Substitutions in an antibody Fv against a Bacteroidota N-acetyltransferase domain-containing protein

The target was an N-acetyltransferase domain-containing protein from Bacteroidota: MKEIPHEIRHNEKNMRFEVEEAGEVAHLEYRLYKGDMALMHTEVPSALEGKGVASALVKYAFAYAAAHHLPVMVYCPYVAAFIQRHPEYQAQVDTKNNRS

The starting Fv, with heavy (HC) and light (LC) chains each numbered sequentially: VH: EVQLVESGGGLVQPGGSLRLSCAASGFTFSNYFMHWVRQATGKGLEWVSGINFNDNTIYPDSVKGRFTISRENAKNSLYLQMNSLRAGDTAVYYCARAVADEKGSSYIMDVWGQGTTVTVSS VL: DIQMTQSPSTLSASVGDRVTITCRASQSIGRYLAWYQQKPGKAPKLLIYKASTLESGVPSRFSGSGSGTEFTLTISSLQPDDFATYYCKQSYMFWTFGQGTKVEIK

A model of the two together, with the target as the first chain:
């Protein structure tokens, strides 16, 4: 099945990427930490489930991080599961910042 | 039943090393984030380390470079390697399971072990 | 670094009393706040997450409220099993616990 396009809004003030459809808002929250983008929280309302919204938010966040030279830290359960299904994104994950 | 059992605590001299273990049972260990949290006698709780199910780790500055969290999913085991120990590391060390809430939005430390005691003293 | 400050540090109460514990964050944490109960010699037990959602099996006399920087845990009618130390924890940016509030028998 084709992926459903989603219009992603970057809410910089609240440090999150958002999808709003039919009055419902899904988001992926990040924090900037020592030069990294830490992906912390994902929320998808029930009405937006099953439409690829969370996956689209994660893909957008990784693309944004790459464009801005921000290694990614993964502390959101959804993002960690996403990487298991899409292991190519593991190359962007920073494993050194947590050890030094 | 979901259970976490810590072991490996003991008495160690300053500058020494110790390896803690946490044996998990009653759940699919590989699907969960895991944490270590410590508590000095008569003090509050302090988060010490976390590891996701992709083996990505995080540490607070107080232990970064000295402590290493790791896991062996095939053995349902979580570990904490503690090096360069100081008196301030004396505490009960708990392992804790983190779950996503109902929507996968945040971490909740829902199951804790009984703790293992580490004493750093001359 | 987000600091969590609880008040009071110690509270004396009788069975049946309404007990309120406050937790304040050094910056806004939205609703990413949990409450834990700990009895002497035992591990902490989760009571409330997302500021106000009760964990399964927690008695309804426990309730939580607040958002942003100020949060409360309320026990509507204190029971003998509720004498313990209570901790708040933020999960907005990593994890920080408050210093704890000990609820003692008056």
């Amino acid at each position: 099945m084709k992926e459903i396009p989603h219009e992603i809004r970057h809410n910089e003030k609240n440090m999150r990427f958002e999808v709003e459809e039919a009055g419902e808002v899904a988001h992926l929250e990040y924090r900037l930490y020592k030069g990294d983008m830490a992906l912390m929280h994902t929320e998808v309302p029930s009405a937006l489930e099953g439409k690829g919204v969370a996956s689209a938010l994660v893909k957008y966040a990784f693309a944004y991080a790459a464009a801005h030279h921000l290694p990614v830290m993964v502390y959101c359960p959804y993002v960690a599961a996403f990487i298991q299904r899409h292991p190519e994104y593991q190359a962007q994950v920073d494993t050194k910042n947590n050890r030094s | 039943e979901v259970q976490l059992v810590e072991s490996g605590g003991g008495l160690v001299q300053p500058g020494g090393s110790l390896r803690l273990s946490c044996a998990a049972s009653g759940f699919t260990f590989s699907n969960y984030f895991m944490h270590w949290v410590r508590q000095a006698t008569g003090k509050g709780l302090e988060w010490v380390s976390g590891i996701n199910f992709n083996d990505n780790t995080i540490y607070p500055d107080s232990v970064k470079g000295r402590f290493t969290i790791s896991r062996e999913n095939a053995k349902n085991s979580l570990y904490l390697q503690m090096n360069s120990l100081r008196a301030g590391d004396t505490a009960v060390y708990y392992c804790a399971r983190a779950v996503a809430d109902e929507k996968g939005s945040s971490y909740i430390m829902d199951v804790w072990g009984q703790g293992t005691t580490v004493t750093v003293s001359s | 670094d987000i600091q969590m400050t609880q008040s009071p540090s110690t509270l004396s109460a009788s069975v049946g009393d309404r007990v309120t514990i406050t937790c304040r964050a050094s910056q806004s944490i939205g609703r990413y706040l949990a409450w834990y109960q700990q009895k002497p010699g035992k591990a902490p037990k989760l009571l409330i997450y997302k500021a106000s959602t009760l964990e399964s099996g927690v008695p309804s006399r426990f309730s939580g409220s607040g958002s942003g920087t100020e949060f409360t845990l309320t026990i509507s009618s204190l029971q003998p099993d509720d004498f313990a130390t209570y901790y708040c924890k933020q999960s907005y940016m990593f994890w920080t616990f408050g210093q704890g509030t000990k609820v003692e028998i008056k």

Every structure and every effect on binding described here was predicted, not measured.

Under HC Gly104Leu and LC Met93Asp, predicted binding was better than in the starting design. The glycine in CDR-H3 had only grazed target Thr42 and Cys76, whereas leucine lay against target Pro77 and Tyr78 and made a main-chain hydrogen bond with the latter. In CDR-L3, aspartate gave up methionine's contact with target Tyr33 but formed a salt bridge with target Arg31. Either the nonpolar packing or the charge pair could have helped, and both substitutions went into the running best.

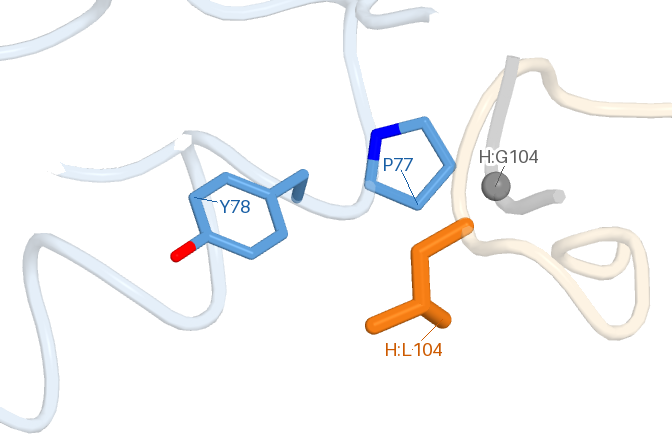
HC Gly104Leu beside target Pro77 and Tyr78, with the old residue gray, the new one orange and the target blue. These views use one predicted model apiece and draw its polar contacts as dashes; the text follows the consensus of the predictions, so the two can differ.

The computed effect of HC Phe33Leu with HC Ser105Gly was strongly unfavorable. Leucine in CDR-H1 still met target Tyr75, but glycine lost the serine's backbone hydrogen bond to target His41. The pose shifted, breaking the HC Lys103 salt bridge to target Glu49 and the HC Leu104 bond to target Tyr78. Glycine may have loosened CDR-H3, though the smaller side chain at HC 33 could also have contributed.

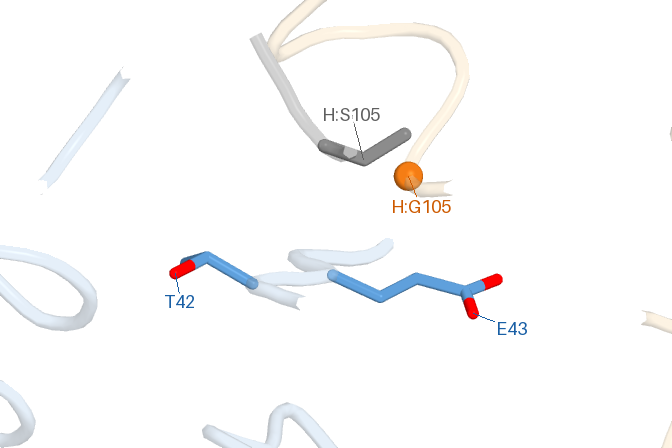
HC Ser105Gly near target Thr42 and Glu43.

The mutant with HC Asp55Thr and HC Leu104Gln brought no real predicted gain or loss and was not retained. HC 55 stayed at the fringe of the interface. Glutamine reproduced leucine's packing against target Pro77 and Tyr78, along with the main-chain bond, suggesting that a polar tip was tolerable on a side chain of similar reach.

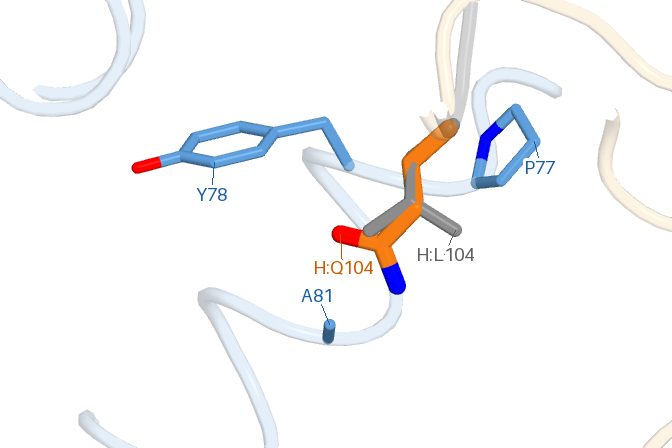
HC Leu104Gln with target Pro77, Tyr78 and Ala81.

Binding-wise, the mutant with LC Tyr92Leu and LC Asp93Phe was modelled as improved and became the running best. At LC 92, tyrosine had contacted target Glu29 and hydrogen-bonded to Arg31, while leucine instead made a backbone bond to target His41. Phenylalanine traded the salt bridge for packing across target Arg31, Tyr33 and Met40, although LC Phe94 lost contact with target Met40 and Tyr75. A broad ring plausibly suited this partly nonpolar patch, but the gain belonged to the pair.

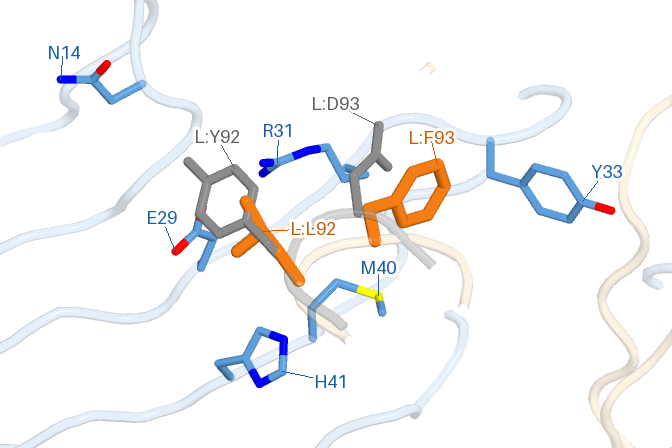
LC Tyr92Leu and Asp93Phe among target Glu29, Arg31, Tyr33, Met40 and His41.

Carrying HC Asn52Leu and LC Leu92Ile, the Fv was expected to bind far more weakly than the running best. Leucine in CDR-H2 still touched target Tyr75 but could not replace asparagine's hydrogen bond to the backbone of target Val74. Isoleucine kept the bond to target His41 and added contacts with Glu29 and Arg31, yet the pose moved and HC Leu104 left target Pro77 and Tyr78. Loss of the asparagine's bond was a plausible cause, though it was not tested alone.

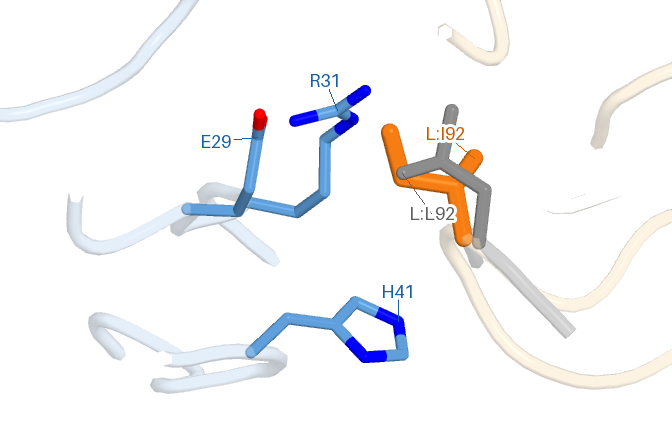
LC Leu92Ile with target Glu29, Arg31 and His41.

Under HC Leu104Ser and LC Leu92Phe, predicted binding was much worse. Serine made no lasting contact where leucine had engaged target Pro77 and Tyr78, and the HC Lys103 salt bridge to target Glu49 disappeared. Phenylalanine settled against target Met15 and Arg31, its backbone bond switching from His41 to Arg31. Serine was probably too short to hold CDR-H3 in place, but either substitution could have done harm.

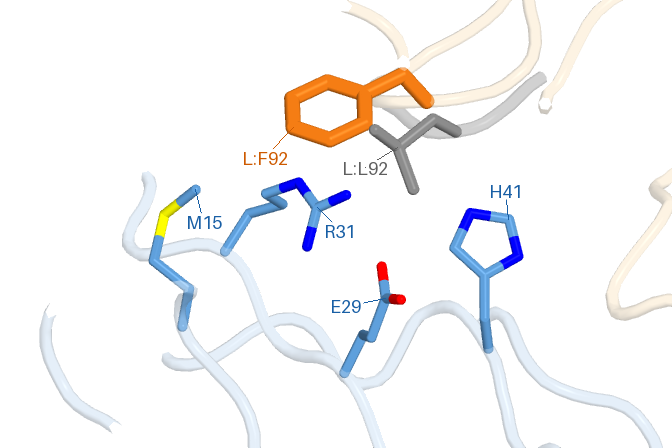
LC Leu92Phe with target Met15, Glu29, Arg31 and His41.

The modelled effect of LC Phe93Ile was highly unfavorable. Isoleucine retained target Arg31 but no longer reached Tyr33 or Met40. As a lone substitution, it suggested that hydrophobicity was not enough here, and that a short, branched side chain could not span the surface covered by the ring.

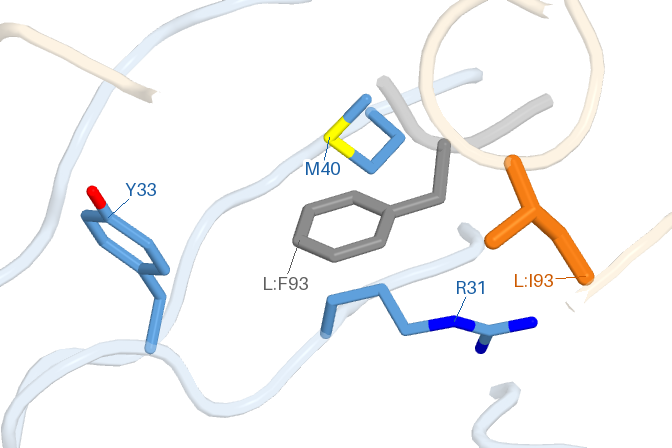
LC Phe93Ile beside target Arg31, Tyr33 and Met40.

The HC Ile58Thr mutant was one to drop, with far weaker predicted binding. Isoleucine in CDR-H2 had rested against target Tyr33 and Tyr75, which the smaller, more polar threonine only brushed. LC Phe93 picked up target Met73 and Tyr75, but HC Ala100 and Leu104 lost target Pro77, and the main-chain bond to target Tyr78 broke. Nonpolar bulk at HC 58 seemed to help seat the wider interface.

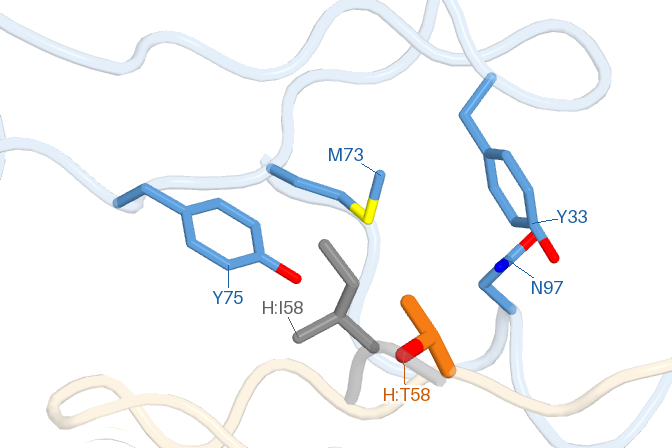
HC Ile58Thr with target Tyr33, Met73, Tyr75 and Asn97.

In computed binding, the HC Ile58Leu mutant was essentially unchanged. Leucine met target Tyr33 and Tyr75 just as isoleucine had, so size and nonpolar character apparently mattered more here than branching. Isoleucine stayed.

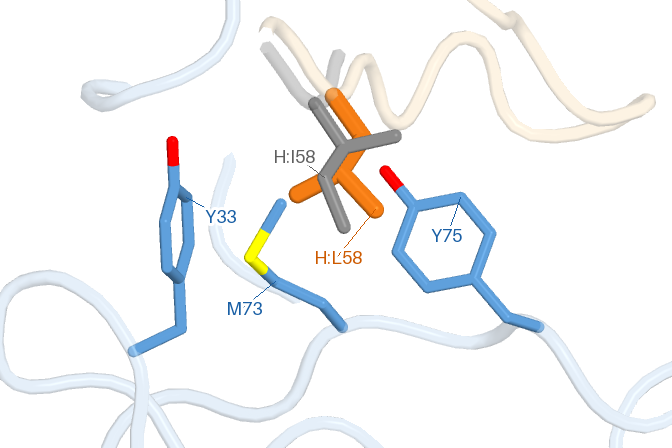
HC Ile58Leu with target Tyr33, Met73 and Tyr75.

With HC Asp55Thr and HC Asn56Arg, the Fv was predicted to be a much weaker binder than the running best. It could not be placed reliably on the target, so its new contacts were unknown. HC Asn56 had lain against target Met73 and Tyr75 and hydrogen-bonded to the backbones of target Val74 and Asp94. Since HC Asp55Thr had been tolerated in an earlier pair, suspicion fell on arginine, which was perhaps too long for the place of a compact amide.

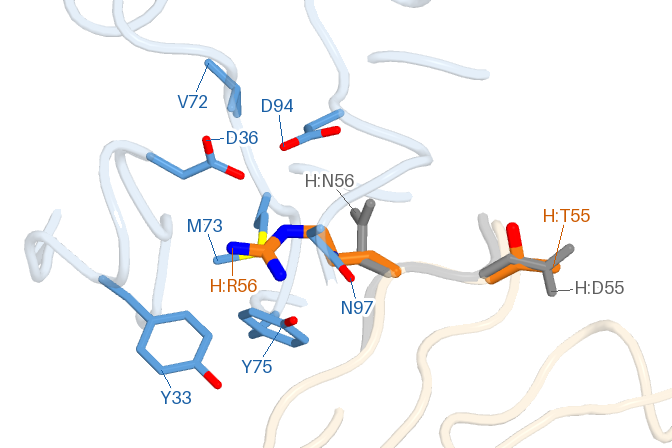
HC Asn56Arg and Asp55Thr laid onto the earlier design's pose, near target Met73, Tyr75, Asp94 and Asn97.

Under LC Trp95Val, modelled binding was worse. Neither residue touched the target consistently in this comparison, and the HC actually gained contacts around target Ala80 and Ala81, so the contacts did not explain the result. The tryptophan may have supported the neighbouring loops.

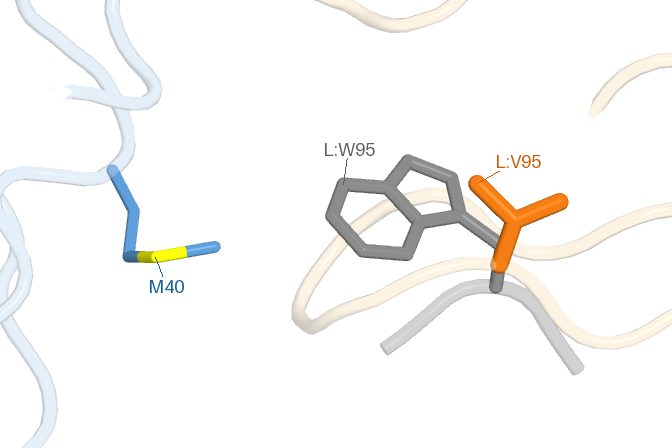
LC Trp95Val with target Met40.

The predicted effect of HC Tyr59Arg was about neutral, and tyrosine was kept. Both residues hydrogen-bonded to target Tyr33 through the CDR-H2 backbone, which likely made the side chain less important. Arginine's added contact with target Ser100 brought no evident benefit.

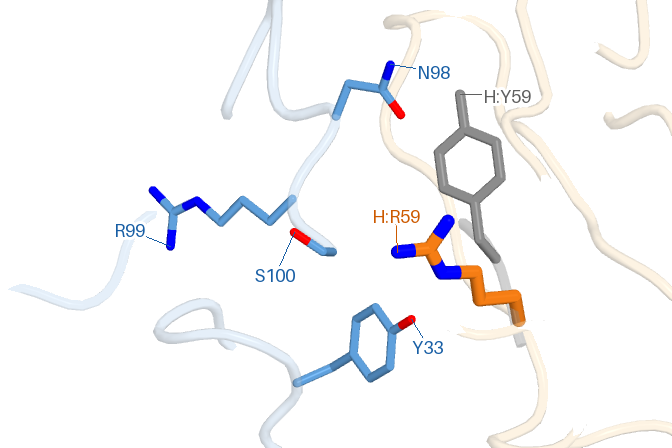
HC Tyr59Arg near target Tyr33, Asn98, Arg99 and Ser100.

The HC Phe53Ile mutant was a keeper, predicted to bind better, and became the running best. Phenylalanine in CDR-H2 had contacted target Ala80, while isoleucine met both Ala80 and Gln84 on the same helix. Next door, HC Asn54 gained hydrogen bonds to the target's Ala80 backbone and to Gln90, and packed against Ile83. The smaller side chain probably let the loop fit more closely along the helix.

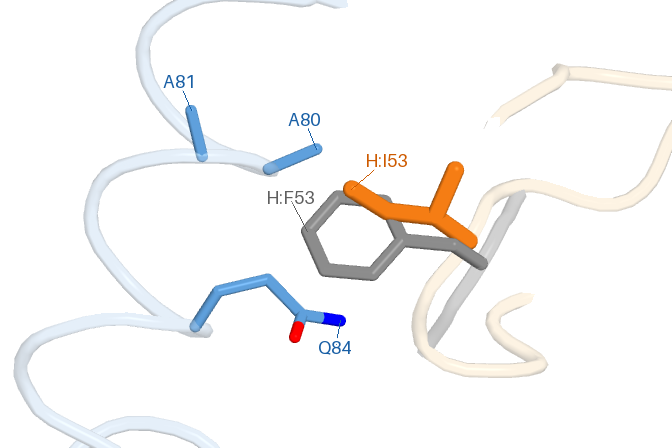
HC Phe53Ile with target Ala80, Ala81 and Gln84, the old binder laid onto the new pose.

As for binding, the mutant with HC Tyr107Asp and LC Tyr32Asn was computed to be severely impaired. Aspartate lost the CDR-H3 tyrosine's packing against target Pro77. In CDR-L1, tyrosine had leaned on target His41 and hydrogen-bonded to Glu43, whereas asparagine only skimmed Glu29 and His41. Aromatic rings pack well against proline and histidine, and the short replacements presumably lacked the reach, though their separate costs were unknown.

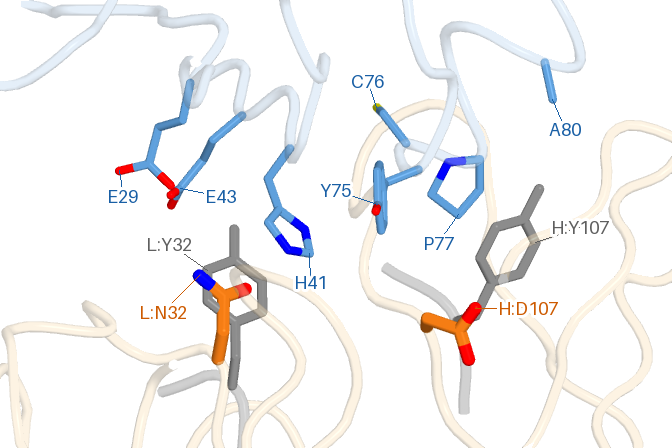
LC Tyr32Asn and HC Tyr107Asp with target Glu29, His41, Glu43, Tyr75 and Pro77.

Carrying LC Phe93Met, the Fv was expected to be a weaker binder than the running best. Methionine, the starting residue here, held target Arg31, Tyr33 and Met40 but missed Ala38, which the ring had by now reached. LC Leu92 also lost target Met40. A long, flexible chain seemed to cover more of the patch than isoleucine had, but less than phenylalanine.

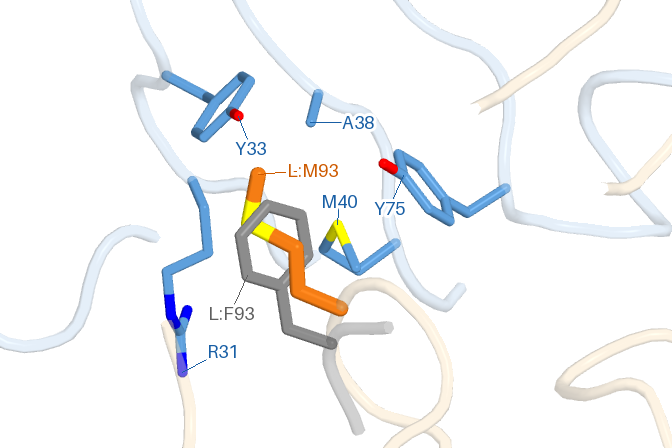
LC Phe93Met with target Arg31, Tyr33, Ala38 and Met40.

Under HC Leu104Thr, predicted binding was worse. Threonine gave up target Pro77 and Tyr78, including the main-chain bond, and made only glancing contact with target His41, Thr42 and Glu43. The HC Lys103 salt bridge to target Glu49 went too. This lone substitution suggested that the side chain at HC 104 helped position its own backbone and its neighbour.

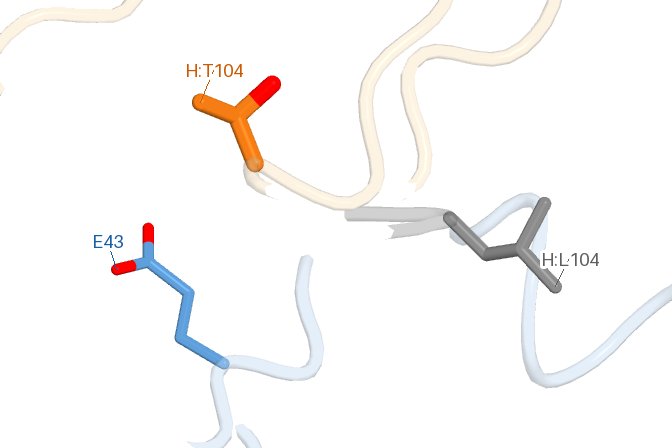
HC Leu104Thr near target Glu43, the old binder laid onto the new pose.

The computed effect of HC Leu104Ile with HC Ser105Asn was very unfavorable. Asparagine kept the backbone bond to target His41 and added packing and a hydrogen bond at Thr42. Isoleucine, however, held none of leucine's contacts, and HC Lys103 lost its hydrogen bond to target Ser46. As with threonine, branching next to the backbone may have been the problem, although asparagine could have shared the blame.

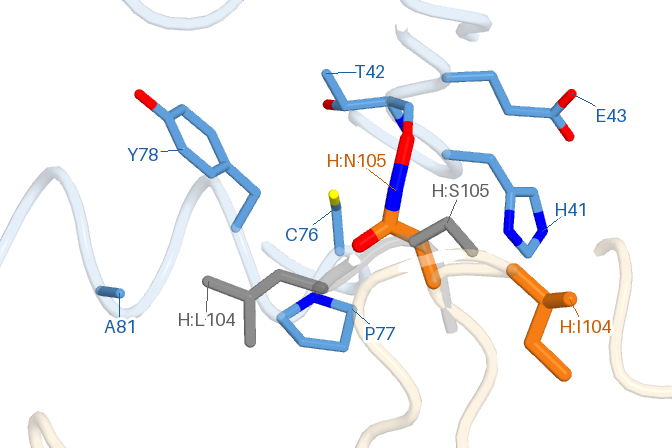
HC Ser105Asn and Leu104Ile with target His41, Thr42, Pro77 and Tyr78.

The best design overall therefore carried HC Phe53Ile, HC Gly104Leu, LC Tyr92Leu and LC Met93Phe, the last reached by way of aspartate. It was predicted to bind far better than the start, and its interface was modelled with confidence.

Its sequence was: VH: EVQLVESGGGLVQPGGSLRLSCAASGFTFSNYFMHWVRQATGKGLEWVSGININDNTIYPDSVKGRFTISRENAKNSLYLQMNSLRAGDTAVYYCARAVADEKLSSYIMDVWGQGTTVTVSS VL: DIQMTQSPSTLSASVGDRVTITCRASQSIGRYLAWYQQKPGKAPKLLIYKASTLESGVPSRFSGSGSGTEFTLTISSLQPDDFATYYCKQSLFFWTFGQGTKVEIK

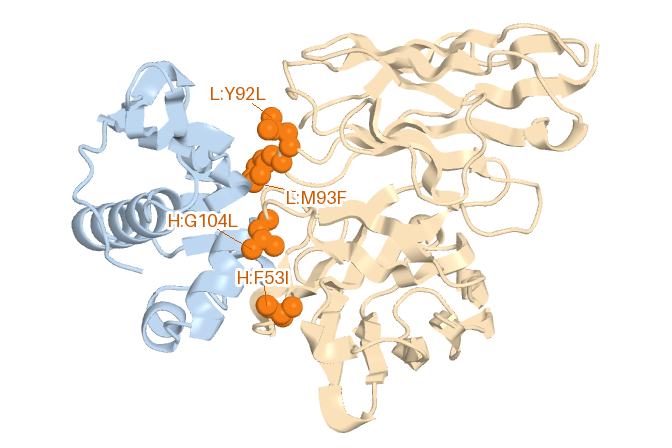
The whole final complex, with the target pale blue, the binder pale orange and the side chains that differ from the start as orange spheres.

The predictions favored side chains shaped to both the target's strands and its helices. On the strands, LC 93 did best with an aromatic ring spanning target Arg31, Tyr33, Ala38 and Met40, and HC 58 needed the nonpolar bulk of isoleucine or leucine near target Tyr75. On the helical side, HC 53 did better with isoleucine than phenylalanine, with HC Asn54 hydrogen-bonding alongside. HC 104 favored a side chain long enough to reach target Pro77 and Tyr78 and unbranched at the beta carbon, such as leucine or, apparently, glutamine.

Paired substitutions argued less directly for keeping the asparagines at HC 52 and 56, the serine at HC 105 and the tyrosines at HC 107 and LC 32. The best model also held target His41 through backbone hydrogen bonds from HC Ser105, LC Ser91 and LC Leu92, and paired HC Lys103 with target Glu49. The predictions disfavored short or beta-branched residues at HC 104, threonine at HC 58, isoleucine or methionine at LC 93, and valine in place of LC Trp95. Whenever a mutant lost the main-chain bond between HC 104 and target Tyr78, predicted binding fell, whatever contacts it gained elsewhere.